# Mutating a minibinder against a bacterial ferredoxin

The target is a bacterial 2Fe-2S ferredoxin.

Target sequence: MPHIKFLNNGEESCIHADTGSTVMSVATMNNVNGIVAECGGGCSCATCHVYVEGGWFDKLEPAAPEELELLEFLEGVQPNSRLSCQIAMDTELDGLTVSVPPQQG

Starting binder sequence: SMSVDELEKIVEEMVDEMIEITKRELRAVEERLARGEDDGELERRRKILKRILIEMFSFKIEFKRRIEEYRELNQ

A model of the two together, with the target as the first chain:
């Protein structure tokens, strides 16, 4: 029963995530602010971009080269940036914490 | 008929070519902006080209996932 913690604009949402679900799919299904309205379920916009917090970044599988190239084109990329559509939940990631970057056009 | 491995290679090569062309155009726009060509249309064009690149990279990521799903169903 893993959970994801979303930090957005000073708000915290702790949401149940089935094993095998992506962070993005959990966020869109639960209407997490800044993710739902712009993505439509694909990995095609800036709202897929999250910051992985609290030491969790090093526990994730490294980003594929294609993900790294995409990240380079996003505003606000940081060393702990990932695409939420590329993070699959499992029981070892229970408590995974991500924050939503401010969106600048 | 074409194998899944051959299809994957061909599609990725086509998308890589499209990405390279778009990167070249983006680089040209950024060079004009760096020279101080202050044109609101040029900034808008820069933004559109960056969005197109994001879409192309997103396609590559999704395509790989679809291919993996196909392989799993055919095991």
């Amino acid at each position: 029963m893993p959970h994801i913690k979303f930090l957005n604009n000073g708000e915290e949402s702790c949401i149940h995530a089935d094993t095998g679900s992506t962070v993005m799919s959990v966020a869109t299904m639960n209407n997490v602010n800044g993710i739902v309205a712009e993505c439509g379920g694909g990995c095609s916009c800036a709202t897929c971009h999250v910051y992985v917090e609290g030491g969790w970044f090093d526990k994730l599988e490294p980003a594929a080269p294609e993900e790294l190239e995409l990240l380079e084109f996003l505003e606000g990329v940081q060393p702990n940036s990932r695409l939420s559509c590329q993070i699959a939940m499992d029981t070892e990631l229970d408590g995974l914490t991500v924050s939503v970057p401010p969106q600048q056009g | 008929s074409m194998s899944v491995d051959e299809l994957e290679k061909i599609v990725e090569e086509m998308v890589d070519e499209m990405i390279e062309i778009t990167k070249r155009e983006l680089r040209a726009v950024e060079e004009r902006l760096a020279r101080g060509e202050d044109d609101g249309e040029l900034e808008r064009r820069r933004k559109i080209l960056k969005r197109i690149l994001i879409e192309m990279f997103s396609f590559k990521i999704e395509f790989k996932r679809r291919i993996e799903e196909y392989r799993e169903l055919n095991q």

Every structure and binding outcome here is a computed prediction, not a measurement.

## Candidate 1: E55Y

The first mutation trades Glu55, on the binder's second helix, for an aromatic tyrosine. The starting design has no reliable placement on the target, so the glutamate's contacts are unknown.

Predicted affinity after E55Y stands about level with that of the start. The binder still finds no clear position, and the starting design remains the current lead.

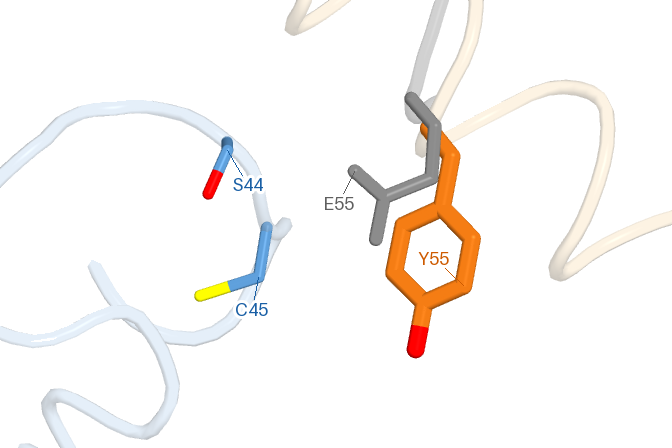
E55Y with target Ser44 and Cys45, showing the old side chain in gray, the new one in orange and target residues in blue. These views use one predicted model apiece and draw its polar contacts as dashes; some don't hold up in repeat predictions, and the text doesn't count them.

## Candidate 2: L26I and E62L

Binder Leu26, on helix 1, becomes its isomer isoleucine, while Glu62, on helix 2, becomes a nonpolar leucine. Neither original residue has a known partner.

When this pair is modeled, it appears to impair binding. The placement stays uncertain, leaving no contacts to explain the decline, and both mutations are dropped.

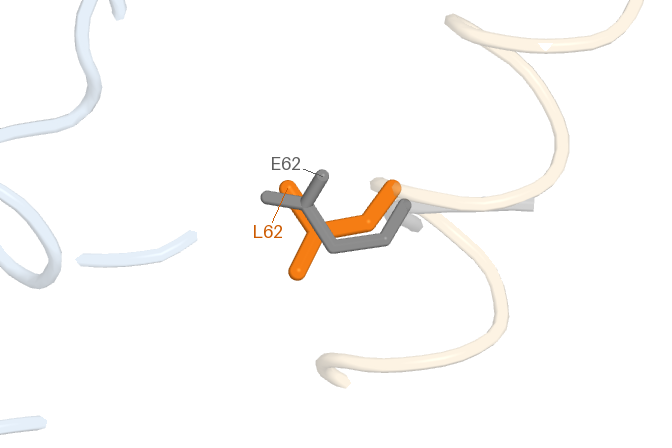
E62L, with the old binder laid onto the new pose and no target residue near enough to draw.

## Candidate 3: F57M and E62L

E62L returns, this time with a flexible methionine replacing the ring of binder Phe57. Both sites are on helix 2, with contacts still undefined.

As a result of these mutations, predicted affinity is neither appreciably gained nor lost. No dependable binding geometry emerges, and the current lead stays.

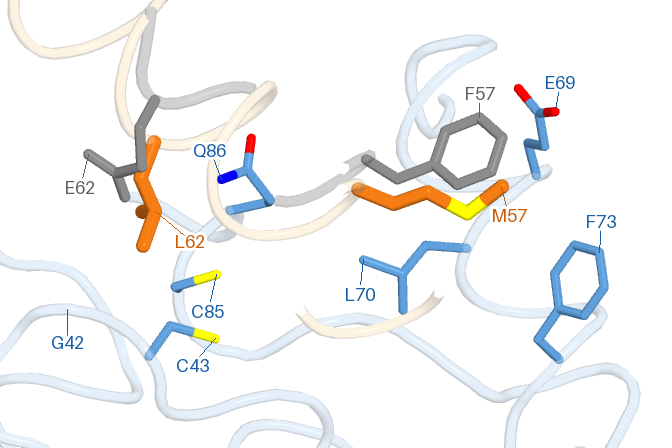
F57M and E62L with target Gly42, Cys43, Glu69, Leu70, Phe73, Cys85 and Gln86.

## Candidate 4: F57Y and S58F

On the binder's second helix, Phe57 gains a hydroxyl and little Ser58 becomes a bulky phenylalanine. What the old side chains touch is unresolved.

With the current lead as the baseline, the pair keeps computed affinity roughly where it is. The binder does, however, take a defined position. Its Tyr57 hydrogen-bonds to target Glu69 and rests against Glu69, Leu70 and Phe73, while its Phe58 meets target Cys48, Leu70, Leu83 and Cys85. Plausible contacts evidently do not guarantee a better prediction, and neither mutation is kept.

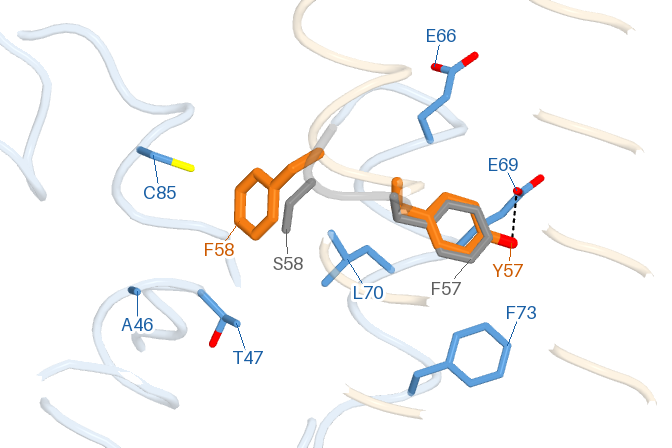
S58F and F57Y with target Ala46, Thr47, Glu66, Glu69, Leu70, Phe73 and Cys85.

## Candidate 5: I54T, E62Q and R65W

Along helix 2, binder Ile54 becomes a smaller, polar threonine, Glu62 a neutral glutamine and Arg65 a tryptophan. None has established contacts in the current lead.

Predicted affinity after these mutations falls below that of the current lead. Without a trustworthy complex, the loss cannot be traced to any one of them, and all are discarded.

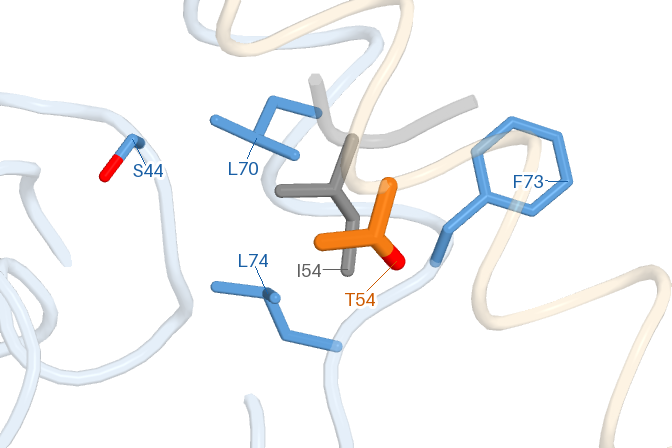
I54T with target Ser44, Leu70, Phe73 and Leu74.

## Candidate 6: I54V and S58G

Binder Ile54 loses a carbon to become valine, and Ser58, one turn along helix 2, loses its side chain. Their original partners are likewise unknown.

In the model, this trimming appears to enhance binding, and the candidate becomes the current lead. The binder now has a well-defined seat, with Val54 nestled against target Cys45, Ala46, Leu70, Phe73 and Leu74. Its Gly58 just grazes target Cys43, Ser44 and Leu70.

Smaller residues may let the helix settle closer to this largely hydrophobic patch. Still, the two mutations are not tested separately, and candidate 4 shows that a large residue at position 58 can dock in another sequence context, though without a gain.

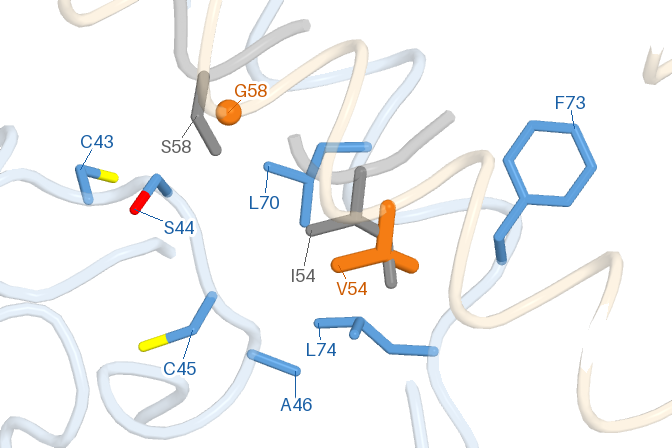
I54V and S58G with target Cys43, Ser44, Cys45, Ala46, Leu70, Phe73 and Leu74.

## Candidate 7: F57W, F59Y and K60Q

Two aromatic residues on helix 2 grow, and a lysine gives way to neutral glutamine. Beforehand, binder Phe57 lies against target Glu69, Leu70 and Phe73, binder Phe59 brushes target Ser44, and binder Lys60 leans on target Glu66.

As a result of these mutations, a great deal of predicted affinity is lost, along with the defined placement. Tryptophan may be too large for the site, and removing a positive charge beside Glu66 could also hurt. The current lead is unchanged.

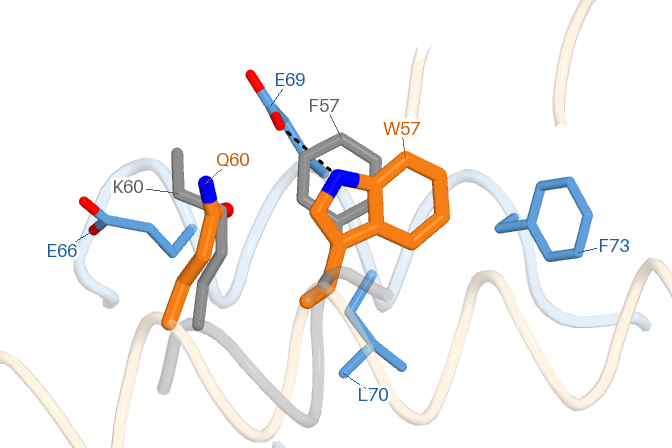
F57W and K60Q with target Glu66, Glu69, Leu70 and Phe73.

## Candidate 8: F57K and G58V

Lysine replaces binder Phe57, which contacts target Glu69, Leu70 and Phe73. Valine replaces binder Gly58, which skims target Cys43, Ser44 and Leu70.

Relative to the current lead, the pair sharply lowers modeled affinity and is set aside. The binder no longer docks convincingly. Lysine could in principle pair with Glu69, but it would also bring a charge to a greasy surface, while valine may crowd the close approach at position 58.

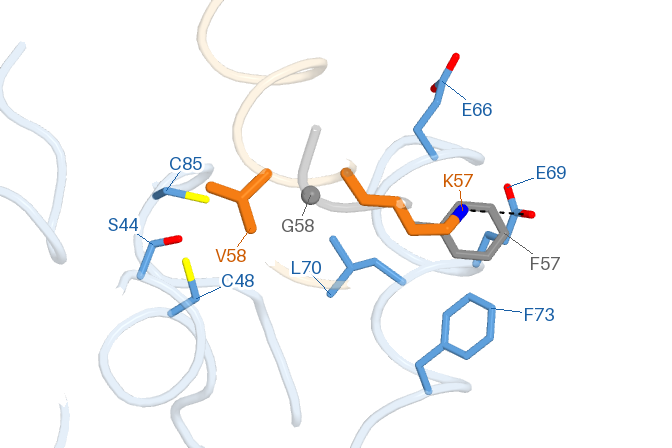
F57K and G58V with target Ser44, Cys48, Glu66, Glu69, Leu70, Phe73 and Cys85.

## Candidate 9: V54F and E55D

Binder Val54, seated in the patch around target Ala46, Leu70, Phe73 and Leu74, becomes phenylalanine. Its neighbor Glu55, in light contact with target Ser44, shortens to aspartate.

Expected affinity after this pair stands far below that of the current lead, which stays in place. No reliable docking remains. The ring probably overfills the space valine occupies, although aspartate, a poorer helix former than glutamate, may contribute.

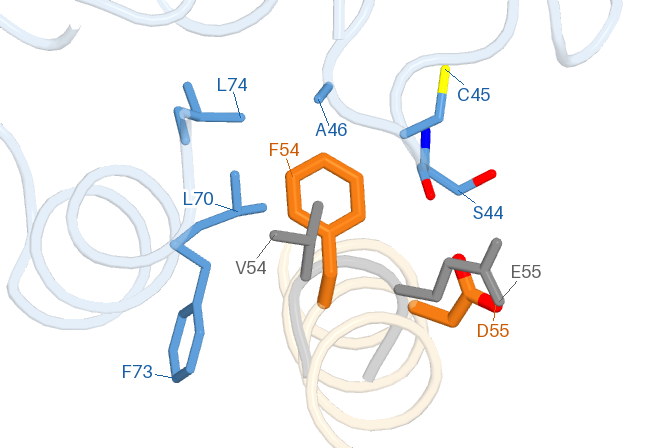
V54F and E55D with target Ser44, Cys45, Ala46, Leu70, Phe73 and Leu74.

## Candidate 10: K23R and F57M

Binder Lys23 reaches from helix 1 to form a salt bridge with target Glu69 and lie against Phe73. It becomes arginine, while binder Phe57, which shares those partners and also meets target Leu70, becomes methionine.

Modeled together, these mutations appear to impair binding, and neither is retained. The placement becomes uncertain. Arginine keeps the charge, but its broad tip may fit less well, or methionine may be too flexible to anchor the helix. F57M also appears in the neutral candidate 3, but there it has no defined interface to disturb.

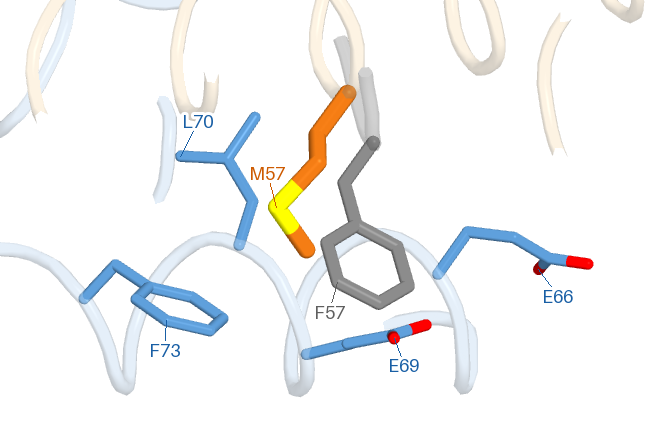
F57M with target Glu66, Glu69, Leu70 and Phe73.

## Candidate 11: F57L

Here binder Phe57 changes alone, to leucine, at its spot against target Glu69, Leu70 and Phe73.

As a result of F57L, predicted affinity is gained, making this the current lead. Leu57 touches the same target residues as the ring it replaces, so the likely difference is fit. Leucine is hydrophobic and helix-friendly, more compact than the aromatics and less flexible than methionine. Because nothing else changes, the credit belongs to this mutation.

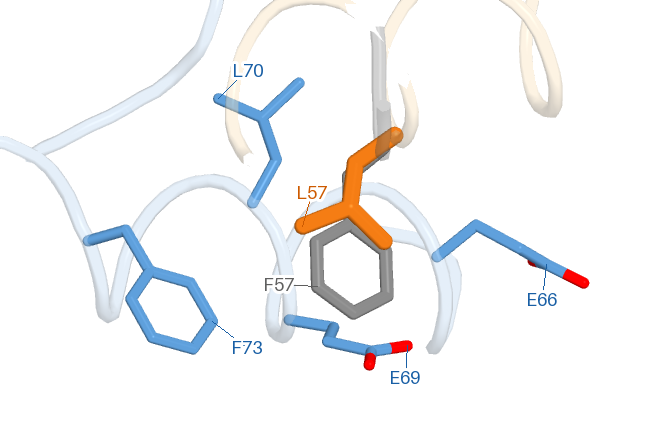
F57L with target Glu66, Glu69, Leu70 and Phe73.

## Candidate 12: I19V and K64M

Binder Ile19, on helix 1 with no persistent target contact, shrinks to valine. Binder Lys64, on helix 2 and salt-bridged to target Glu66, becomes methionine.

With the current lead as the baseline, the pair raises computed affinity, and both mutations carry forward. Met64 lies against target Glu66 without the charge pairing, and Val19 makes glancing contact with target Glu69. Exposed salt bridges often contribute little because water competes for both charges, so packing may serve as well here. Either mutation could be responsible for the gain.

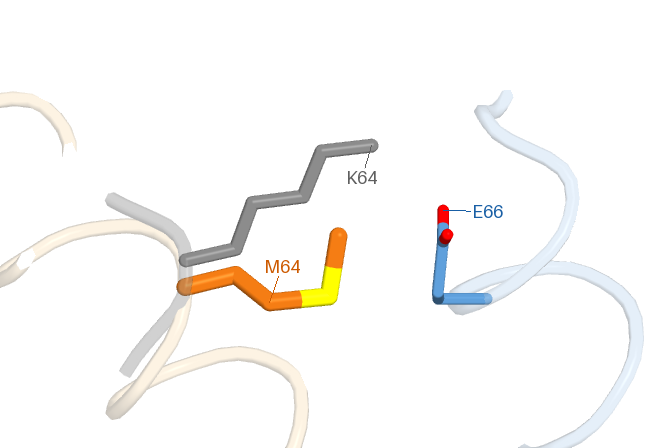
K64M with target Glu66.

## Candidate 13: D39P

Binder Asp39 sits in the loop between the helices and has no lasting contact with the target. It becomes proline, which restricts the backbone.

Predicted affinity after D39P is about level with that of the current lead. Pro39 does not engage the target either, which probably explains the indifference. The aspartate stays.

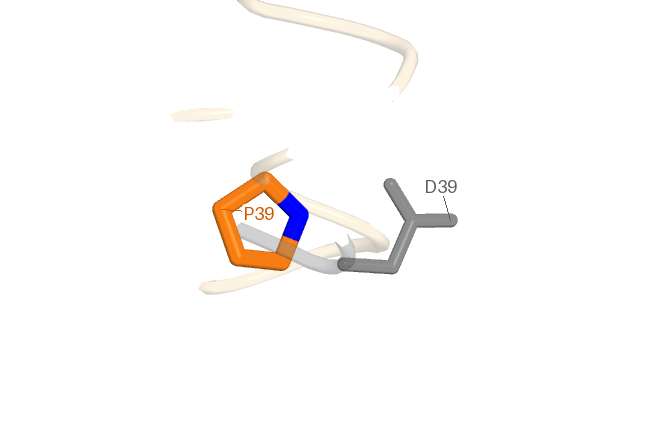
D39P, with no target residue close enough to draw.

## Candidate 14: V54I and E62K

Binder Val54, now touching target Cys45, Leu70, Phe73 and Leu74, reverts to isoleucine. Binder Glu62, which only grazes target Gly42, reverses its charge to become lysine.

This combination appears to impair modeled binding severely and is not kept. Ile54 retains target Phe73 and Leu74 and picks up Ala46, but loses Cys45 and Leu70. Lys62 brushes target Ser44. Elsewhere, binder Lys23, Lys50 and Lys60 gain packing against target Glu69, Phe73 and Glu66, respectively, without rescuing the result.

Isoleucine's extra carbon may shift the helix on the hydrophobic patch. That would agree with candidates 6 and 9, but the charge reversal could matter too.

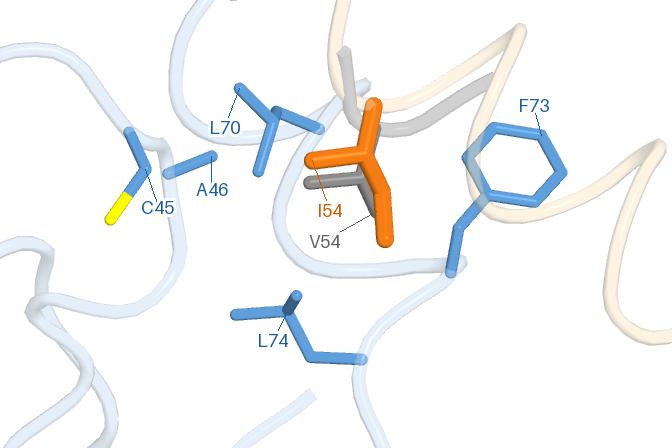
V54I with target Cys45, Ala46, Leu70, Phe73 and Leu74.

## Candidate 15: L7F, I52E and R65D

Binder Leu7, on helix 1, becomes phenylalanine, while Ile52 and Arg65, on helix 2, both become acidic. None of the old residues touches the target consistently.

These mutations bring a gain in predicted affinity, and the candidate takes over as the current lead. Asp65 forms a hydrogen bond with target Gln86, and binder Ile61 now rests against that glutamine too. A short carboxylate is a good acceptor for an amide, so it may secure this end of the helix. Phe7 and Glu52 remain off the interface, though indirect effects from them cannot be excluded.

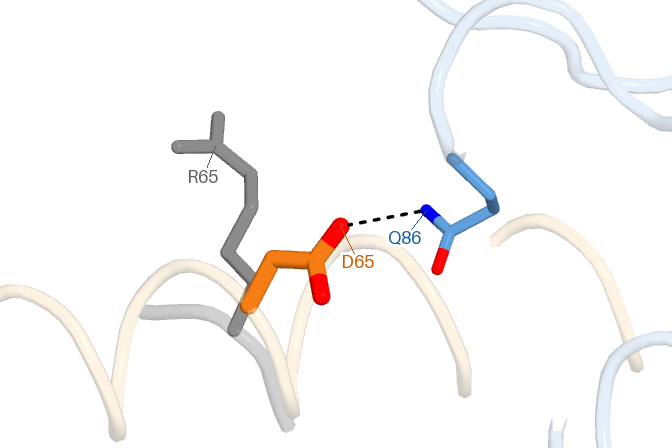
R65D with target Gln86.

## Candidate 16: E12L and M56L

Leucine replaces both binder Glu12, on helix 1, and Met56, on helix 2. Neither has a regular partner on the target.

Compared with the current lead, the pair keeps expected affinity near baseline. The new leucines form no stable target contacts, suggesting that hydrophobic residues add little where they miss the interface. Neither is adopted.

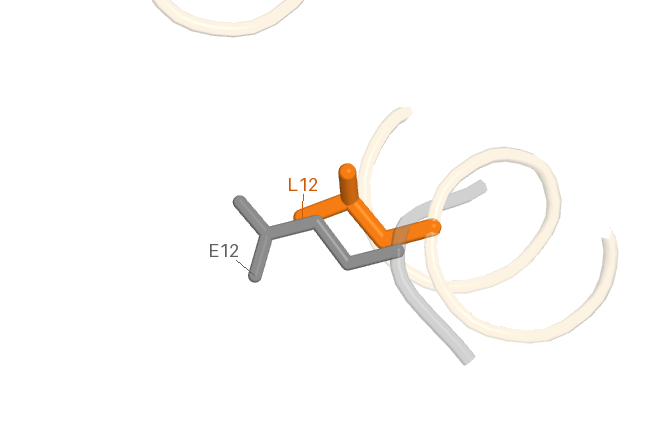
E12L, with no target residue within drawing range.

## The final design

Candidate 15 is the best overall, with far better predicted binding than the start and a confidently modeled interface. It carries I54V and S58G, then F57L, then I19V and K64M, and finally L7F, I52E and R65D.

Final binder sequence: SMSVDEFEKIVEEMVDEMVEITKRELRAVEERLARGEDDGELERRRKILKRELVEMLGFKIEFMDRIEEYRELNQ

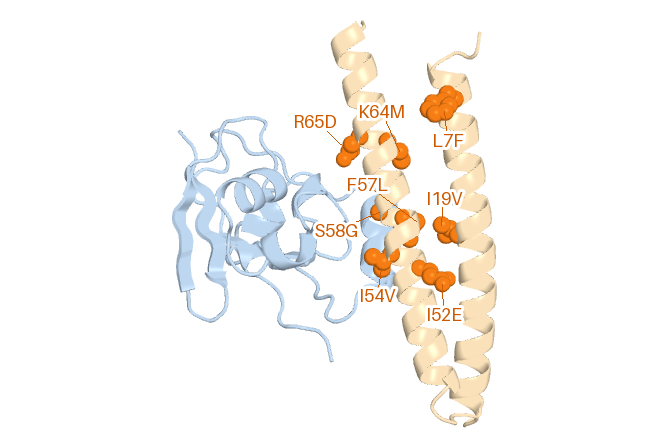
The whole final complex, with the target in pale blue, the binder in pale orange and side chains that differ from the start as orange spheres.

## What this target wants from a binder

The predictions favor a helix that lays compact hydrophobic side chains on the target patch around Leu70 and Phe73. Binder Val54 and Leu57 form the center, with Val54 also reaching target Ala46 and Leu74. Leucine at 57 is the only gain isolated by a single mutation, while valine at 54 and glycine at 58 are supported as a pair. Binder Leu26 and Leu53 add nonpolar cover for target Phe73.

Around that center, the favored model places binder Lys23 and Lys50 against target Phe73, with salt bridges to target Glu69 and Glu75, respectively. Binder Lys60, Ile61 and Met64 pack around target Glu66, and position 64 does not appear to need a charge. Ile61 also meets target Leu70 and Gln86, and binder Asp65 offers that glutamine a hydrogen bond acceptor.

The predictions disfavor designs with larger or polar residues at binder position 54, tryptophan or lysine at 57, valine at 58, or arginine at 23 combined with methionine at 57. Each of those warnings comes from mutations made together, so individual blame is uncertain. Overall, they favor a close fit of modest nonpolar side chains, edged with polar partners, over added bulk.